The target is a cation transporter from Rhodococcus, represented by this sequence, which may be a single domain: MTRLLPLTDTASGCRCGSHPTEPTGPSSEDPRMNTQAFPVVGMTCGHCAGAVTEELRALPGVEDVHVELVAGGVSTVTVTSVDGIDDEAVATALDEAGDYRLAPQ

Its site combines a cysteine- and histidine-bearing segment with an acidic stretch running from a helix into a loop. The starting design is an 84-residue minibinder: SKSPEEAAEEAFDELTERVAKDPEGLEKHLDEMKERIAKAVGGDKKALHKAHSKFSKRLQALGVDVAKYADALDDFLDAVLALS

Predicted starting complex, target first:
Amino acid sequence: MTRLLPLTDTASGCRCGSHPTEPTGPSSEDPRMNTQAFPVVGMTCGHCAGAVTEELRALPGVEDVHVELVAGGVSTVTVTSVDGIDDEAVATALDEAGDYRLAPQ
Amino acid sequence: SKSPEEAAEEAFDELTERVAKDPEGLEKHLDEMKERIAKAVGGDKKALHKAHSKFSKRLQALGVDVAKYADALDDFLDAVLALS
Repeated sequence: MTRLLPLTDTASGCRCGSHPTEPTGPSSEDPRMNTQAFPVVGMTCGHCAGAVTEELRALPGVEDVHVELVAGGVSTVTVTSVDGIDDEAVATALDEAGDYRLAPQ
Repeated sequence: SKSPEEAAEEAFDELTERVAKDPEGLEKHLDEMKERIAKAVGGDKKALHKAHSKFSKRLQALGVDVAKYADALDDFLDAVLALS
């Protein structure tokens, strides 16, 4: 019944006054904005991340792209877009940028 | 007659062969090939990045620690674009 709070889901009782939103980054707060994270393999340096960023930013509706580069491993590409983007659109953009792929299934 | 992507891939194939024979000399081989790759690419950033991504995959297959050389690969690509 009263089960609220054993929740230590955060480091401190900030939960009640904390941010119900995710990160407070510059991301749009538009009701239609989507932030999606895609695991990508094949990126080895900053130029690779830049190429991926450019291709994804060219997609319609994309507002922002951020790459957490893990050279030689699985990098995280975070895309902020108006209506969200399909995995297929991401895969096509990655192929246009180079030999980059969504993480292996 | 060749597209910049095809020309860049061919130049990177030669670079890959040099690295396969001497993996520890990667930075030397990058420096030796940068002008040739710049000429092949002709300033086409997309062609360069596509060929480089395939090259990086082949380096990993050869057992090269690409994460260790990430800065050297960035410097190489900067130099190629500056020479293009």

All structures and binding effects described here are computed, not measured. Binder helix 4 lies against target T44, C45, G46 and H47. Binder helix 3 reaches target A51, E55 and the stretch from E96 to Y100. Each candidate is built on, and compared with, the best design so far, called the incumbent.

D74S, in binder helix 4, is predicted to impair binding. The aspartate rests against target C45 and H47 and hydrogen-bonds to the backbone of G46 and H47, where a target helix begins. A carboxylate suits the free amides at such a helix end. Serine, shorter and neutral, probably cannot take over, and the candidate has no reliably modelled pose.

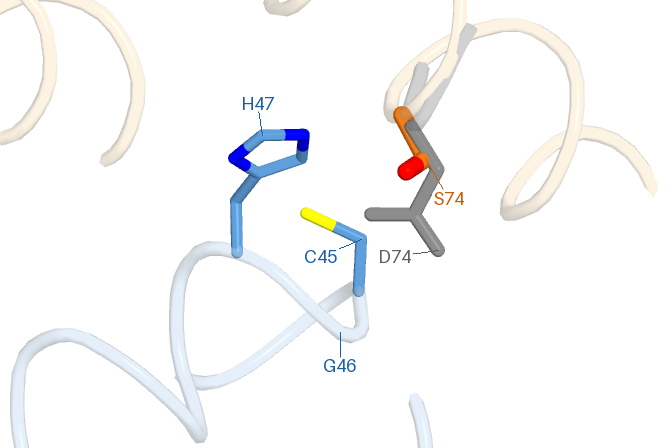
D74S beside target C45, G46 and H47, with the old side chain gray, the new one orange and target residues blue. Here and below, any dashes link polar atoms that lie close in one sampled model; the discussion ignores those that don't recur across predictions.

H49Y/H52Y/S53K, all in binder helix 3, is predicted to impair binding severely. In the incumbent, H49 leans on target A51, H52 grazes T44, C45 and C48, and S53 fits against G98, D99 and Y100 while bonding to the D99 backbone. Three larger side chains may crowd this face, but the candidate's placement is uncertain and no single substitution can be blamed.

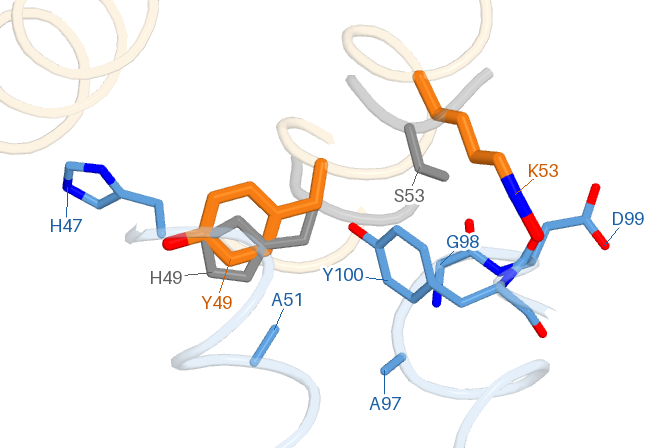
S53K and H49Y with target H47, A51 and A97 through Y100.

For H49S/D74N/D78A, the prediction is greatly impaired binding. The substitutions remove the histidine that meets target A51, the charge facing the G46 and H47 backbone, and the aspartate that hydrogen-bonds to H47. No dependable pose emerges. Weaker polar pairing around target H47 is plausible, though the three effects cannot be separated.

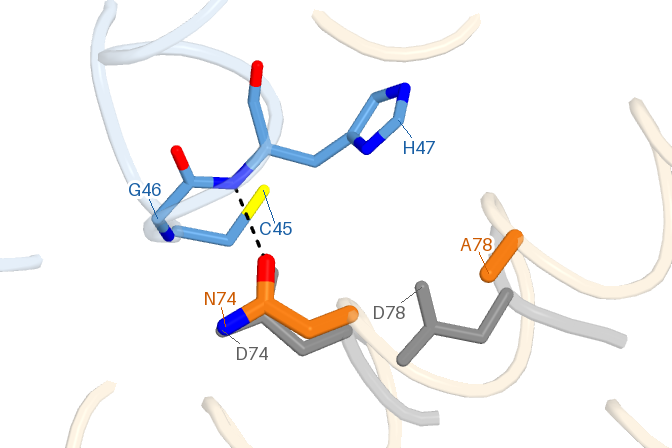
D74N and D78A near target C45, G46 and H47.

S56G/L73F/L77M is predicted to improve binding and becomes the incumbent. In binder helix 4, L73 only brushes target C45, whereas F73 lies against both T44 and C45, and M77 keeps the leucine's contact with H47. In helix 3, G56 gives up the serine's hydrogen bond to target T44, while binder Q60 gains one to the target G72 backbone. Broader aromatic packing may outweigh the lost bond, but the gain belongs to the set.

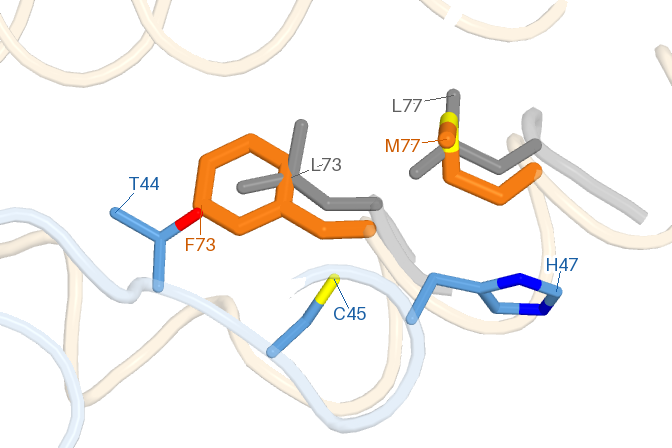
L77M and L73F with target T44, C45 and H47.

S53T, in binder helix 3, is predicted to improve binding greatly and is carried forward. In the preceding design, serine bonds to the target D99 backbone and touches D99 and Y100. Threonine bonds to the G98 backbone instead and stays against D99. Its branched side chain may hold the hydroxyl in a better orientation for this loop while adding little bulk.

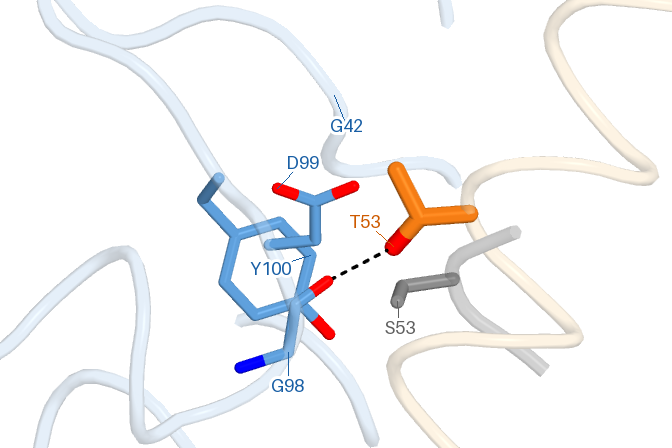
S53T among target G42, G98, D99 and Y100.

At the same position, T53D is predicted to impair binding sharply. Threonine's hydroxyl can donate a hydrogen bond to the target G98 backbone, which a carboxylate cannot. Aspartate also brings negative charge next to target D99. Either could explain why the complex is no longer modelled with confidence.

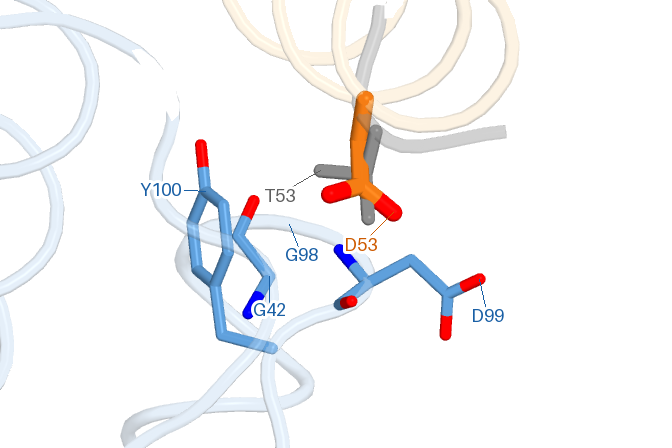
T53D among target G42, G98, D99 and Y100.

K45N, earlier in binder helix 3, is predicted to impair binding. The lysine forms a salt bridge with target E54, while asparagine finds no consistent partner. Reaching this glutamate appears to take the length and positive charge that the amide lacks.

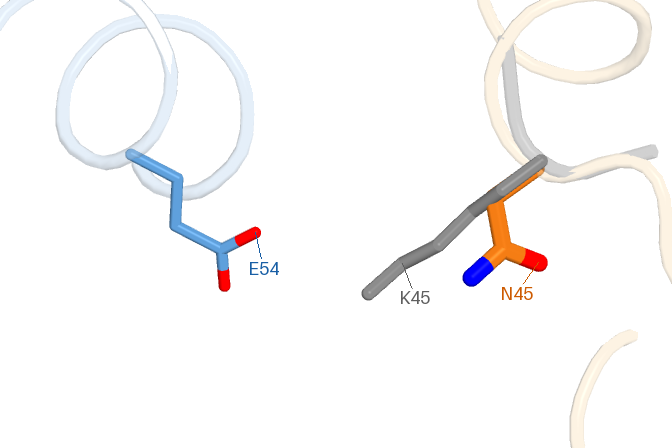
K45N and target E54.

Binding is predicted to be strongly impaired by K50R. Binder K50, in helix 3, lies along target E96, G98 and D99. Arginine retains G98 and D99 but trades E96 for a salt bridge and a backbone hydrogen bond with D95. Those new contacts look favorable, so they do not explain the outcome.

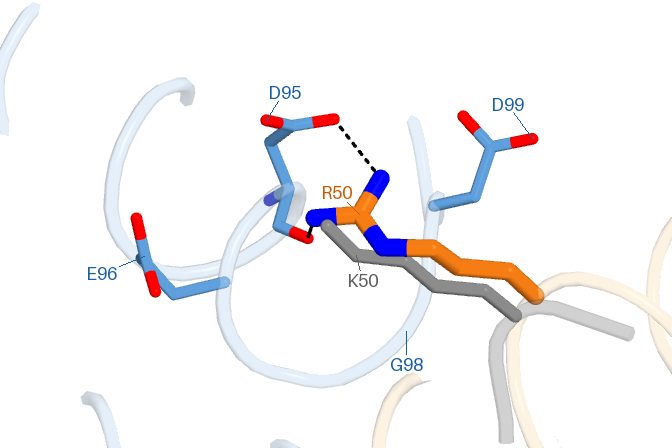
K50R beside target D95, E96, G98 and D99.

H49R is predicted to impair binding by a wide margin. In the incumbent, binder H49 nestles against target H47 and A51 and hydrogen-bonds to Y100. Arginine keeps only A51 and adds a bond to the A97 backbone. Elsewhere, binder K46, K50 and F73 lose their contacts with target E55, E96 and T44, respectively, suggesting that the compact ring helps seat both helices.

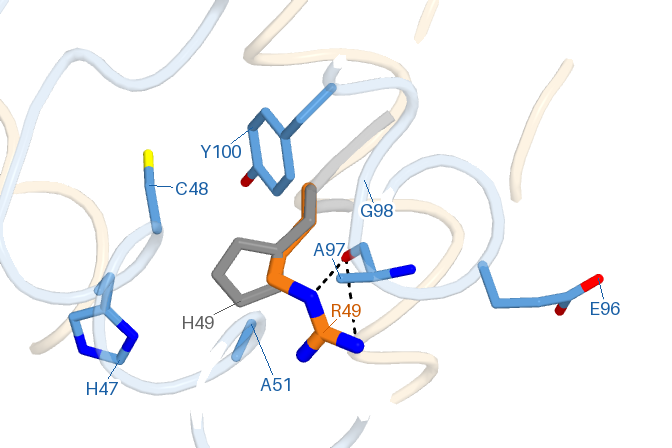
H49R with target H47, A51, E96, A97 and Y100.

With K50G, predicted binding is heavily impaired. Glycine leaves only glancing contact with target G98 and D99 and none with E96, and binder K46 loses its salt bridge to target E55. The missing side chain probably costs packing and charge complementarity, and glycine may also loosen helix 3.

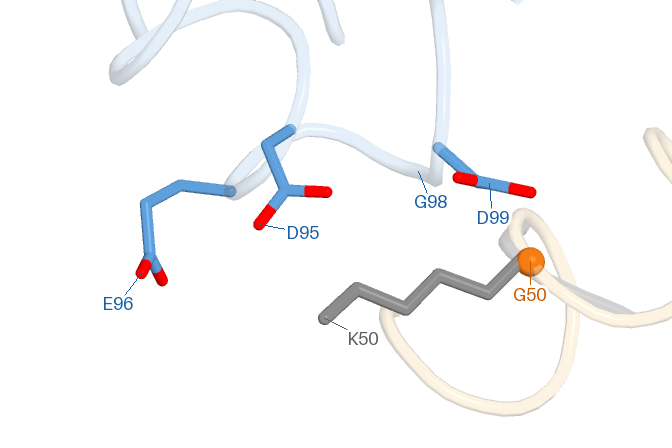
K50G beside target D95, E96, G98 and D99.

K50Y is predicted to impair binding severely. Like arginine, tyrosine keeps target G98 and D99, bonds to the D95 backbone and leaves E96. Binder K46 also loses its bridge to target E55, and binder T53 its bond to G98. All three replacements for K50 give up the E96 contact, which hints that lysine's particular fit matters more than reaching D95.

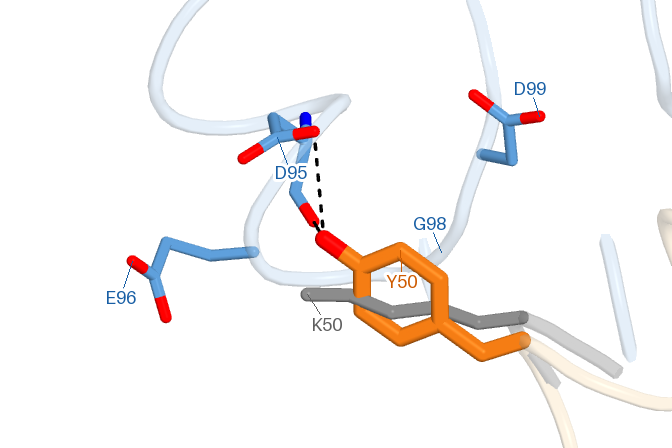
K50Y beside target D95, E96, G98 and D99.

K46N, one helical turn away, is predicted to impair binding. Binder K46 pairs with both target E55 and E96, whereas asparagine offers only a hydrogen bond to the E96 backbone. A neutral amide seems a poor exchange for a positive charge between acidic side chains.

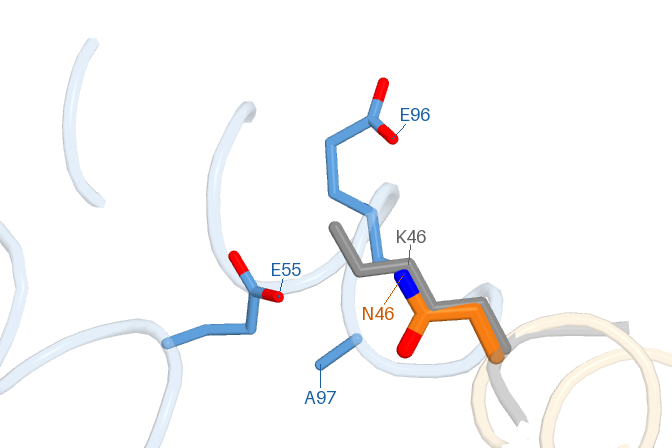
K46N with target E55, E96 and A97.

For F73Y, in binder helix 4, binding is predicted to be greatly impaired. Phenylalanine sits against target T44 and C45, while the tyrosine candidate cannot be placed reliably. The only addition is a hydroxyl, which may lack either room or a hydrogen-bonding partner there.

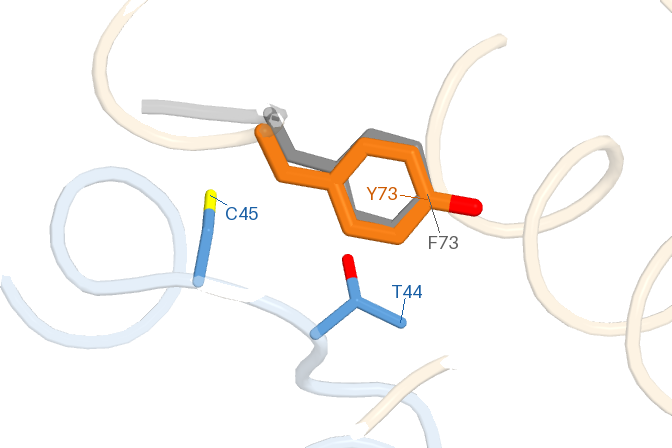
F73Y next to target T44 and C45.

D74I is predicted to impair binding drastically. Isoleucine's side chain cannot reproduce the aspartate's hydrogen bonds to the target G46 and H47 backbone, and no convincing pose results. Together with the milder loss for serine, this suggests that the target's helix end needs a polar, preferably charged, partner.

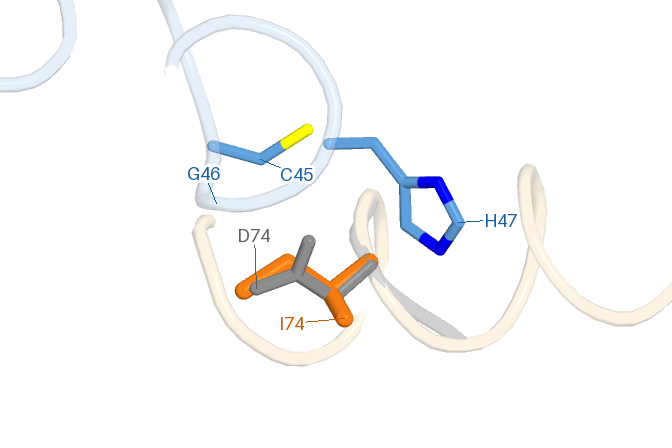
D74I, laid onto the earlier design's pose, with target C45, G46 and H47.

H49F/T53L/A70Q is predicted to impair binding strongly. Binder positions 49 and 53 lose the polar groups that serve target Y100 and G98, and glutamine enlarges a binder alanine that just skims target T44, C45 and A71. Lost hydrogen bonds and crowding are both possible, but without a trustworthy pose the cause stays unresolved.

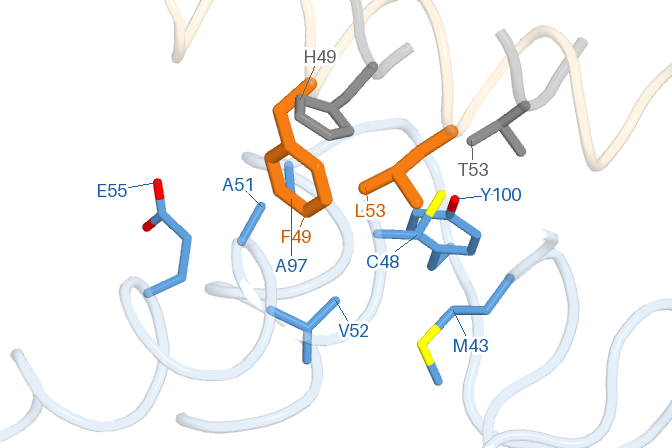
T53L and H49F with target M43, C48, A51, V52, E55, A97 and Y100.

L81K, late in binder helix 4, is predicted to improve binding and joins the incumbent. Leucine hardly reaches target H47, whereas lysine lies against it and forms a hydrogen bond. A long, flexible chain with a polar tip seems to suit a histidine already approached by binder D74, M77 and D78.

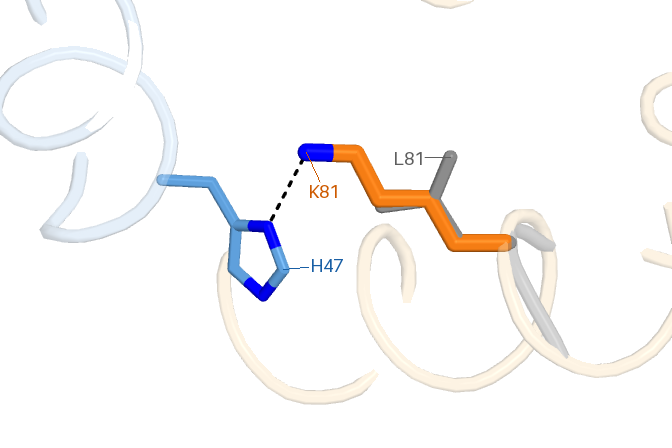
L81K and target H47.

H52Y alone, in binder helix 3, is predicted to impair binding severely. The histidine makes only faint contact with target T44 and C48, yet tyrosine leaves the binder without a well-defined pose. Such light contacts do not account for the loss, though the larger ring may not fit. This substitution could also have contributed to the outcome of H49Y/H52Y/S53K.

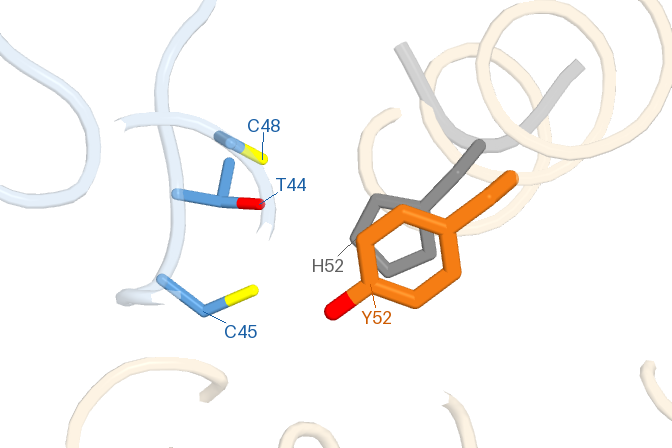
H52Y near target T44, C45 and C48.

The best design overall carries S53T/S56G/L73F/L77M/L81K and is predicted to bind far better than the start, with a confidently modelled interface. Its sequence is: SKSPEEAAEEAFDELTERVAKDPEGLEKHLDEMKERIAKAVGGDKKALHKAHTKFGKRLQALGVDVAKYADAFDDFMDAVKALS

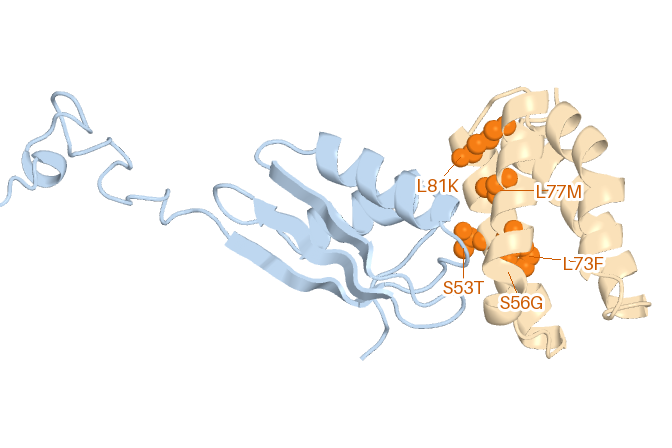
The whole final complex, with the target pale blue, the binder pale orange and side chains that differ from the start as orange spheres.

The predictions favor a binder that meets this target with two complementary helices. On helix 4, they favor aspartate at 74 for the target G46 and H47 backbone, and phenylalanine over tyrosine at 73 for T44 and C45. Binder M77, D78 and K81 surround target H47 with packing and hydrogen bonds. Of these three, only K81 is tested alone, and the gain from G56, F73 and M77 is a joint one.

On helix 3, they favor lysines at 45, 46 and 50 against the target's acidic surface, histidine at 49 between target H47, A51 and Y100, histidine retained at 52, and threonine at 53 for the target G98 backbone. They argue against negative charge at 53, tyrosine at 52, neutral replacements for D74 or those lysines, and arginine at 49 or 50, even when it adds contacts. Like charges remain close in the final model, with binder E5 near target D99 and binder K57 near target R101, and the effect of relieving them is untested.